# Substitutions in a minibinder against a HicA family toxin

The target is a bacterial HicA family toxin from a type II toxin-antitoxin system.

Target sequence: MGSYEKIWQKIIDGNSDANIDFEDICKLLQKIGFEMRVKGSHHIFRMDGVEERINVQKDGAKAKPYQVRQIRKVLILNKLKEKL

Starting binder sequence: MTREEYYEMFMSIEDSSEFLDTLKEVYGDGEISEDEAGELIYAYANHRKVSDDEAVALYDGFNEFAKWHKANQ

Computed backbone of the complex, before any changes:
Amino acid sequence: MGSYEKIWQKIIDGNSDANIDFEDICKLLQKIGFEMRVKGSHHIFRMDGVEERINVQKDGAKAKPYQVRQIRKVLILNKLKEKL
Amino acid sequence: MTREEYYEMFMSIEDSSEFLDTLKEVYGDGEISEDEAGELIYAYANHRKVSDDEAVALYDGFNEFAKWHKANQ
């Protein structure tokens, strides 16, 4: 299983929402095709064909749990597994 | 109020500064958690299609208030 697939599965499983590395989220989203913009501590992700904007801030080395939940919803709703 | 009623009320607020003030009040009163407030900001910013700058301001404004509130408990 590739590293991106492991990050994907960790997010989708929903069992580790407080323990997802911020950098892993950024790498995964860009691998899928999101463009990233940095505004201060915020990393903002947009992608053609995806209506939702994703905003991520660090919580130490981790993403905030609610952000992981919102990302999971976006990944599933837009069937973005196909883009890995 | 129920979870759904809070959601509907927050999404109905047209002015983002009013949204933020209301969010701070509801959080400060203990009606929602910090986690739930984050979800509401996410939903509002996408619902109203606020600018990236406006979205950042909502998150930063709430996070600063939450930090203050926790320090003063």
């Amino acid at each position: 299983m590739g590293s991106y697939e492991k990050i994907w599965q960790k997010i989708i499983d929903g069992n580790s929402d407080a323990n997802i590395d911020f950098e892993d989220i950024c790498k995964l989203l860009q691998k899928i095709g999101f463009e990233m913009r940095v505004k201060g501590s915020h990393h903002i992700f947009r992608m053609d064909g995806v209506e939702e904007r994703i905003n991520v801030q660090k919580d130490g080395a981790k993403a905030k749990p609610y952000q992981v939940r919102q990302i999971r919803k976006v990944l599933i709703l837009n069937k973005l597994k196909e883009k890995l | 109020m129920t979870r759904e009623e809070y959601y509907e009320m927050f999404m109905s607020i047209e002015d983002s500064s009013e949204f933020l003030d209301t969010l701070k009040e509801v959080y400060g009163d203990g009606e929602i958690s910090e986690d739930e407030a984050g979800e509401l900001i996410y939903a509002y910013a996408n619902h109203r299609k606020v600018s990236d700058d406006e979205a950042v301001a909502l998150y930063d404004g709430f996070n600063e208030f939450a930090k203050w509130h926790k320090a003063n408990q």

All structures and outcomes here are computed predictions, not measurements, and real binding may differ.

## 1. D35R and A45D

Q: Could the binder substitutions D35R and A45D boost predicted affinity for the target?

A: No, they are expected to reduce it sharply, and no reliable complex is predicted. In the parent (the best design so far), D35 forms a salt bridge with target R69, and the A45 backbone hydrogen-bonds to target R53. Arginine may repel R69, but the two substitutions' effects cannot be separated.

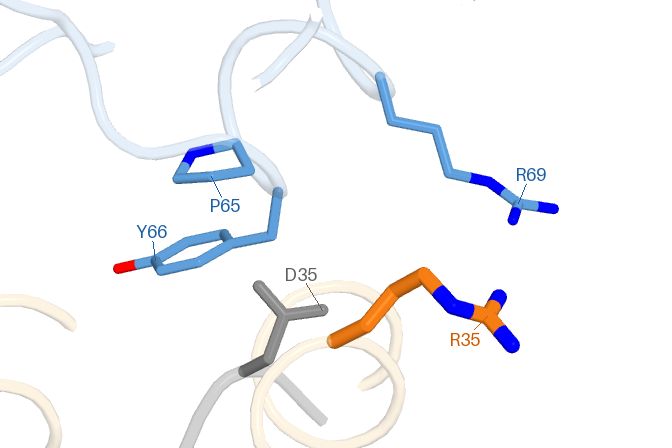
D35R beside target P65, Y66 and R69, with the old side chain gray, the new one orange and target residues blue. The close-ups each come from a single predicted structure, whose polar contacts are dashed; the description keeps to bonds found in a majority of the models.

## 2. N63T

Q: For the N63T variant, in which direction does binding move?

A: Neither way, by prediction, so the parent stays. Binder N63 hydrogen-bonds to target Q57, which the shorter threonine only grazes. That bond appears dispensable.

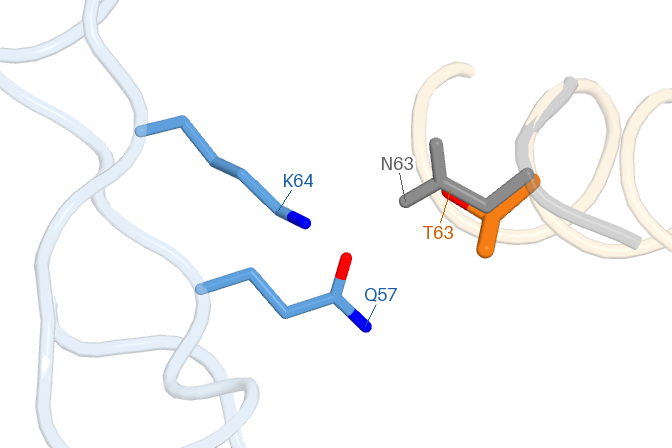
N63T with target Q57 and K64.

## 3. G38W

Q: Does G38W strengthen or weaken the complex?

A: It strengthens the modelled complex and is carried forward. In binder helix 3, glycine hardly reaches target Y66, whereas tryptophan rests against it and makes a backbone hydrogen bond to target Q70. The aromatic packing seems to outweigh the contacts lost by binder E39, V56 and N63 with target R69, K39 and Q57, respectively.

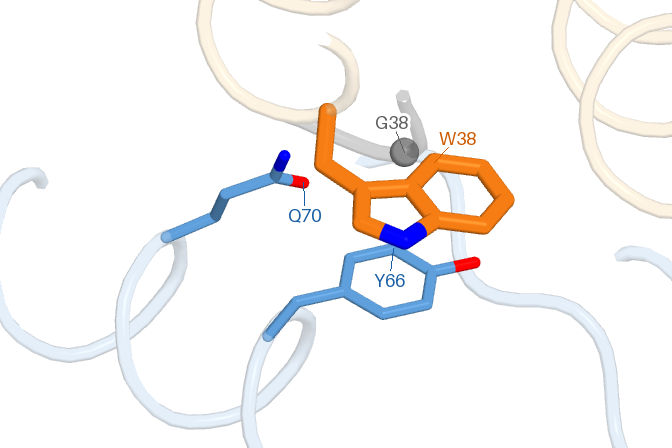
G38W with target Y66 and Q70.

## 4. K49Y and K67R

Q: What do K49Y and K67R do to the interaction?

A: They are predicted to loosen it and are dropped. Binder loop residue 49 shifts from brushing target R53 to brushing E51, while residue 67 loses a faint contact with target D59. Despite gains elsewhere, the backbone bonds from binder W38 and A45 to target Q70 and R53 disappear, which may explain the decline.

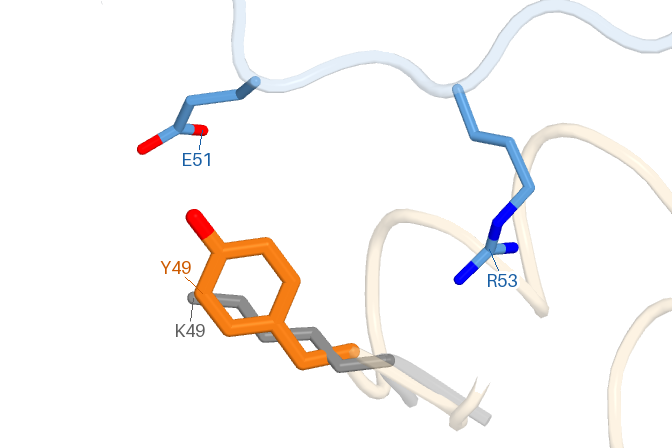
K49Y with target E51 and R53.

## 5. W38Y and K49N

Q: Could W38Y with K49N raise the computed affinity?

A: No, binding is expected to stay level, and the parent is kept. Tyrosine preserves the packing on target Y66 and the backbone bond to Q70, suggesting that another aromatic ring can serve here. Binder N49 makes no lasting contact, and binder E39 switches its salt bridge from target K73 to R69.

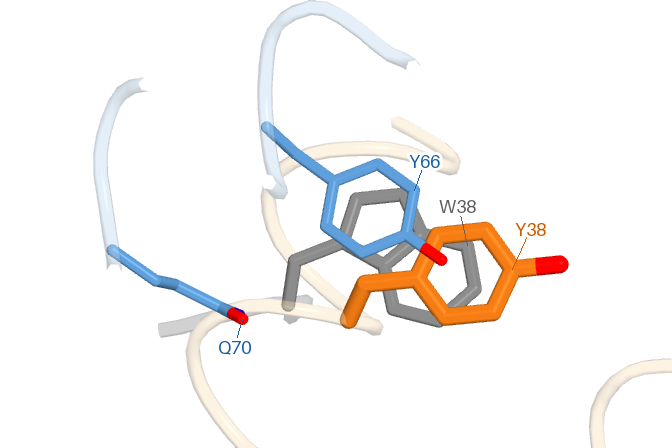
W38Y with target Y66 and Q70.

## 6. N46M and S51H

Q: Which way does binding go with N46M and S51H?

A: Steeply downward in the prediction, which yields no trustworthy bound arrangement. The parent's N46 hydrogen-bonds to the backbone of target R53, a residue that binder S51 only skims. Methionine lacks the amide for that bond, though the bulkier histidine could also contribute.

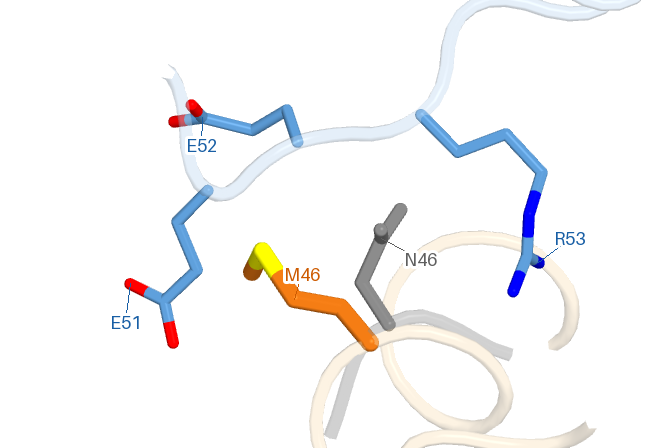
N46M with target E51, E52 and R53.

## 7. N46Q

Q: Does N46Q make the complex stronger or weaker?

A: Weaker, as modelled. Glutamine keeps the bond to the target R53 backbone and adds packing against target E52, while binder V56 gains contact with target K39. These contacts do not explain the decline.

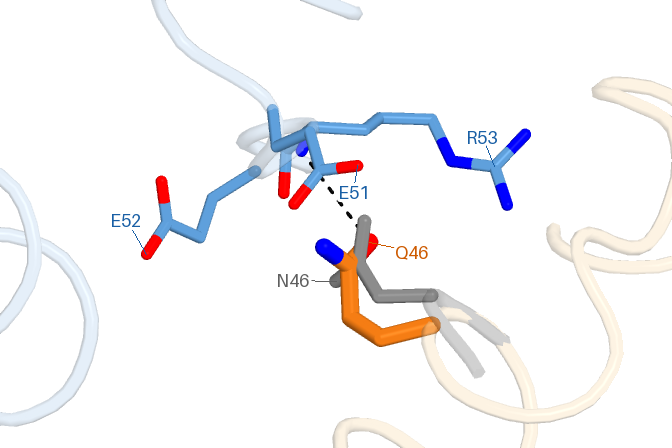
N46Q with target E51, E52 and R53.

## 8. W38F and E39Q

Q: How do W38F and E39Q affect the interaction?

A: They are expected to loosen it. Phenylalanine still lies against target Y66, but the backbone bond to Q70 goes. Neutral glutamine gives up the salt bridge to target K73, and binder D35 loses its bridge to target R69. Together, these polar losses may account for the result.

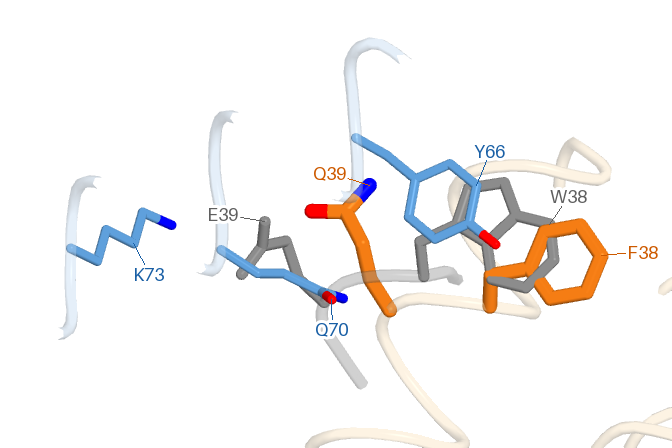
W38F and E39Q with target Y66, Q70 and K73.

## 9. V56H

Q: Could V56H improve predicted binding?

A: No, predicted binding falls greatly, and the binder cannot be placed with confidence. The parent's V56, in helix 4, sits against target H42. A larger, polar ring may fit poorly where a small aliphatic group lies.

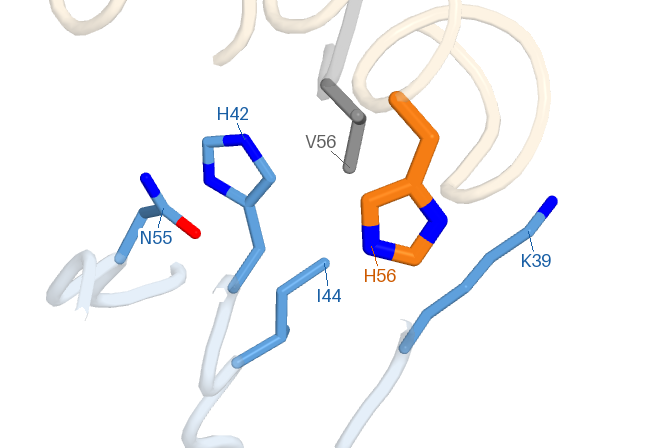
V56H with target K39, H42, I44 and N55.

## 10. E39G and A55K

Q: In which direction do E39G and A55K shift binding?

A: Far downward, by prediction, with no dependable docking. In the parent, E39 pairs with target K73, and A55 lightly touches target R53 and N55. Glycine removes that charge pair and may destabilize helix 3, while lysine could crowd or repel R53. Either could be responsible.

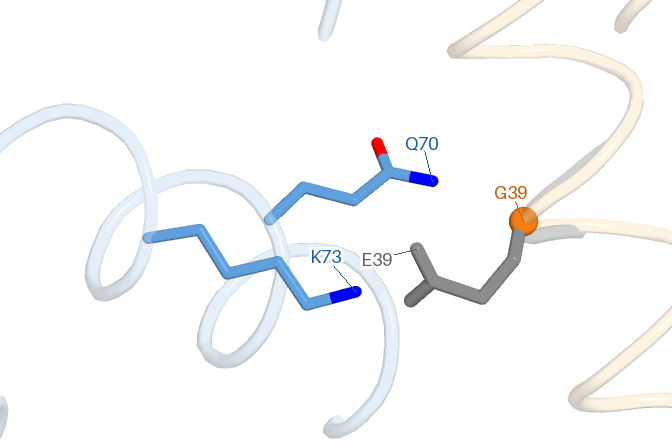
E39G, with the variant laid onto the parent's pose, beside target Q70 and K73.

## 11. V50Q

Q: Does V50Q strengthen or weaken the complex?

A: It weakens the predicted complex. This binder loop position keeps its backbone bond to target R53, but binder W38 and A45 lose theirs to target Q70 and R53. Binder E39 also trades target K73 for R69. Valine may help indirectly, by positioning the adjoining helix.

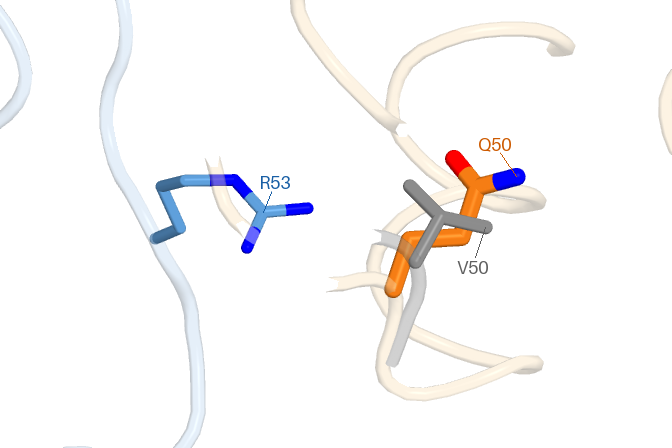
V50Q with target R53.

## 12. S51E and D52E

Q: What happens to the interaction with S51E and D52E?

A: It is computed to loosen. Binder position 51 remains marginal. Position 52 still lies against target I44, but exchanges salt bridges with target R46 and R53 for one with R37, and binder W38 loses its backbone bond. The charge at 52 is unchanged, so length may matter, although neither substitution is tested alone.

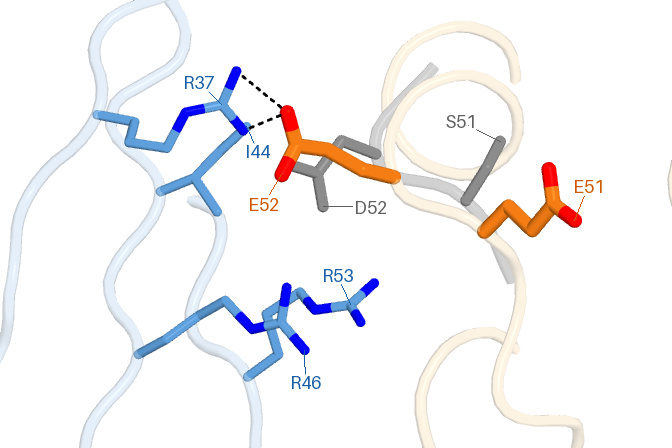
D52E and S51E with target R37, I44, R46 and R53.

## 13. K24I and A43E

Q: Could K24I with A43E boost the modelled affinity?

A: Yes, the pair is predicted to boost binding, and this variant becomes the parent. Alanine at binder position 43 has no stable partner, whereas glutamate forms a salt bridge with target K73. Binder Y42 and N46 also gain packing on target V74 and E52. Position 24, in helix 2, makes no lasting target contact either way, so the bridge is a plausible but unisolated cause.

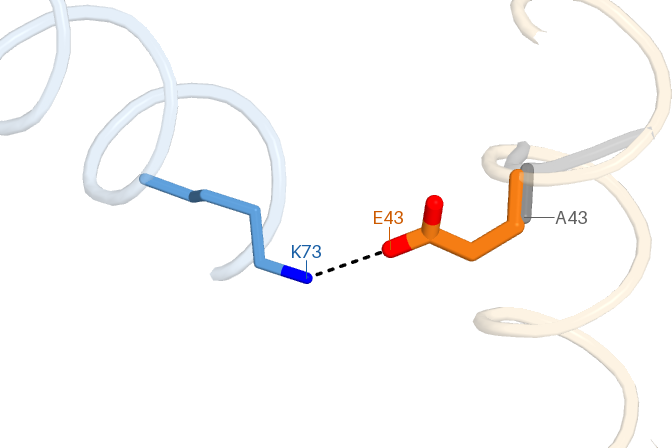
A43E with target K73.

## 14. E39N and Y42F

Q: For the variant with E39N and Y42F, which way does binding move?

A: Upward: predicted binding improves, and both substitutions are carried forward. Binder N39 replaces a salt bridge to target K73 with a hydrogen bond, perhaps enough now that binder E43 supplies the charge. Phenylalanine, lacking tyrosine's hydroxyl, retains packing on target Q70, K73 and V74 and adds E52. The gain belongs to the pair.

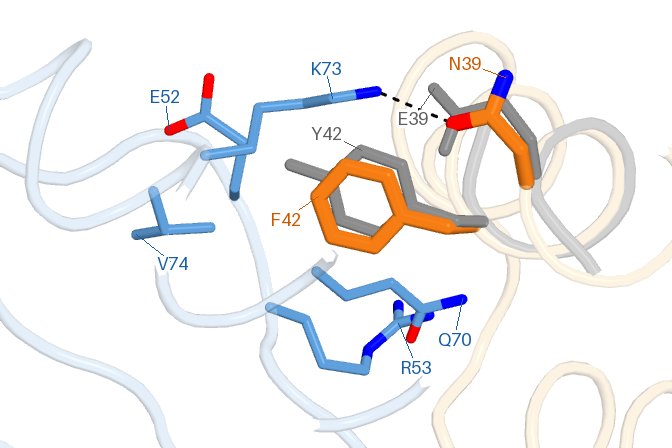
Y42F and E39N with target E52, R53, Q70, K73 and V74.

## 15. F42L and A55E

Q: Do F42L and A55E strengthen or weaken the complex?

A: They are predicted to weaken it severely, leaving no credible binding geometry. The parent's F42 covers target E52, Q70, K73 and V74, and its A55 nestles against target R53. Leucine may underfill the first site, while glutamate may be too large for the second despite its complementary charge.

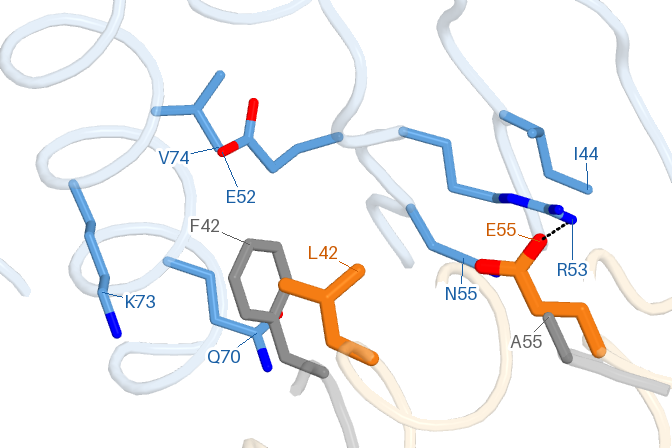
F42L and A55E with target residues including E52, R53, Q70, K73 and V74.

## 16. V56L

Q: What does V56L do to the interaction?

A: Nothing notable: the modelled interaction holds, and valine stays. Leucine keeps contact with target H42 and reaches K39 and I44, while binder D60 loses its hydrogen bond to target Q57. These changes may cancel. Since leucine is tolerated, histidine's problem here is probably shape or polarity more than size.

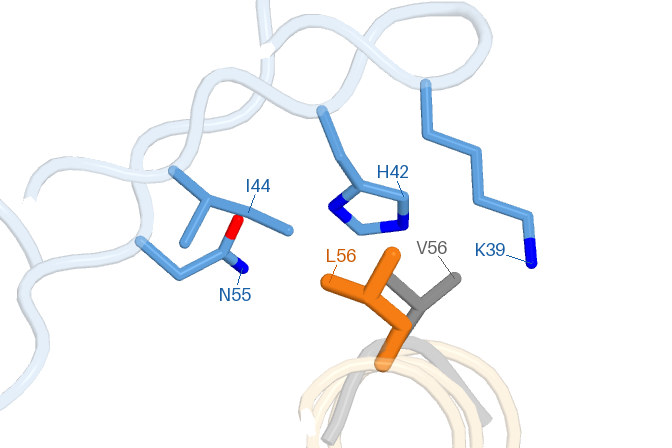
V56L with target K39, H42, I44 and N55.

## 17. F42L and Y59F

Q: Could F42L with Y59F increase predicted affinity?

A: No, they are expected to cut it sharply. Leucine meets target Y66 and Q70 but gives up E52, K73 and V74. Without its hydroxyl, binder residue 59 loses the hydrogen bond to target Q70 and shifts its packing from Y66 to H42, keeping N55. Binder W38 and N39 also lose hydrogen bonds. Both F42L variants fare badly, which casts suspicion on leucine without isolating it.

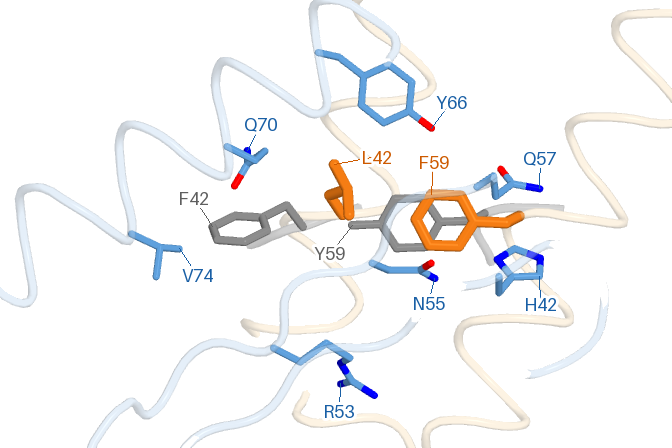
F42L and Y59F with target residues including H42, N55, Y66, Q70 and V74.

## What the predictions favor

The best design overall is variant 14, which carries K24I, G38W, E39N, Y42F and A43E and is predicted to bind far better than the start.

Final sequence: MTREEYYEMFMSIEDSSEFLDTLIEVYGDGEISEDEAWNLIFEYANHRKVSDDEAVALYDGFNEFAKWHKANQ

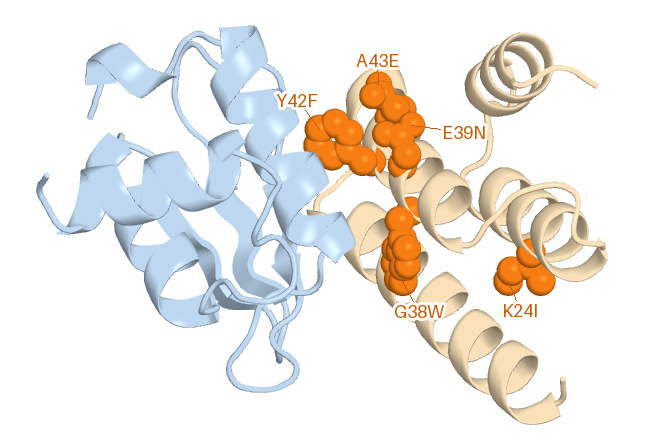
The final complex, with the target pale blue, the binder pale orange and side chains that differ from the start as orange spheres.

On binder helix 3, the predictions favor tryptophan or tyrosine at 38 against target Y66, and phenylalanine at 42 over target E52, Q70, K73 and V74. Polar binder residues surround these rings: D35 pairs with target R69, N39 and E43 engage target K73, and N46 bonds to the target R53 backbone. Valine is preferred to glutamine at loop position 50.

On helix 4, the favored design places aspartate at 52 among target R37, R46 and R53, and at 53 beside target K39. Alanine at 55 fits against target R53, valine or leucine at 56 against H42, tyrosine at 59 against N55, Y66 and Q70, and aspartate at 60 against H42 and Q57.

The predictions argue directly against glutamine at binder positions 46 or 50 and histidine at 56. Paired substitutions also caution, less certainly, against positive charges near the target's arginines, longer side chains at 52 or 55, and losing the ring at 42.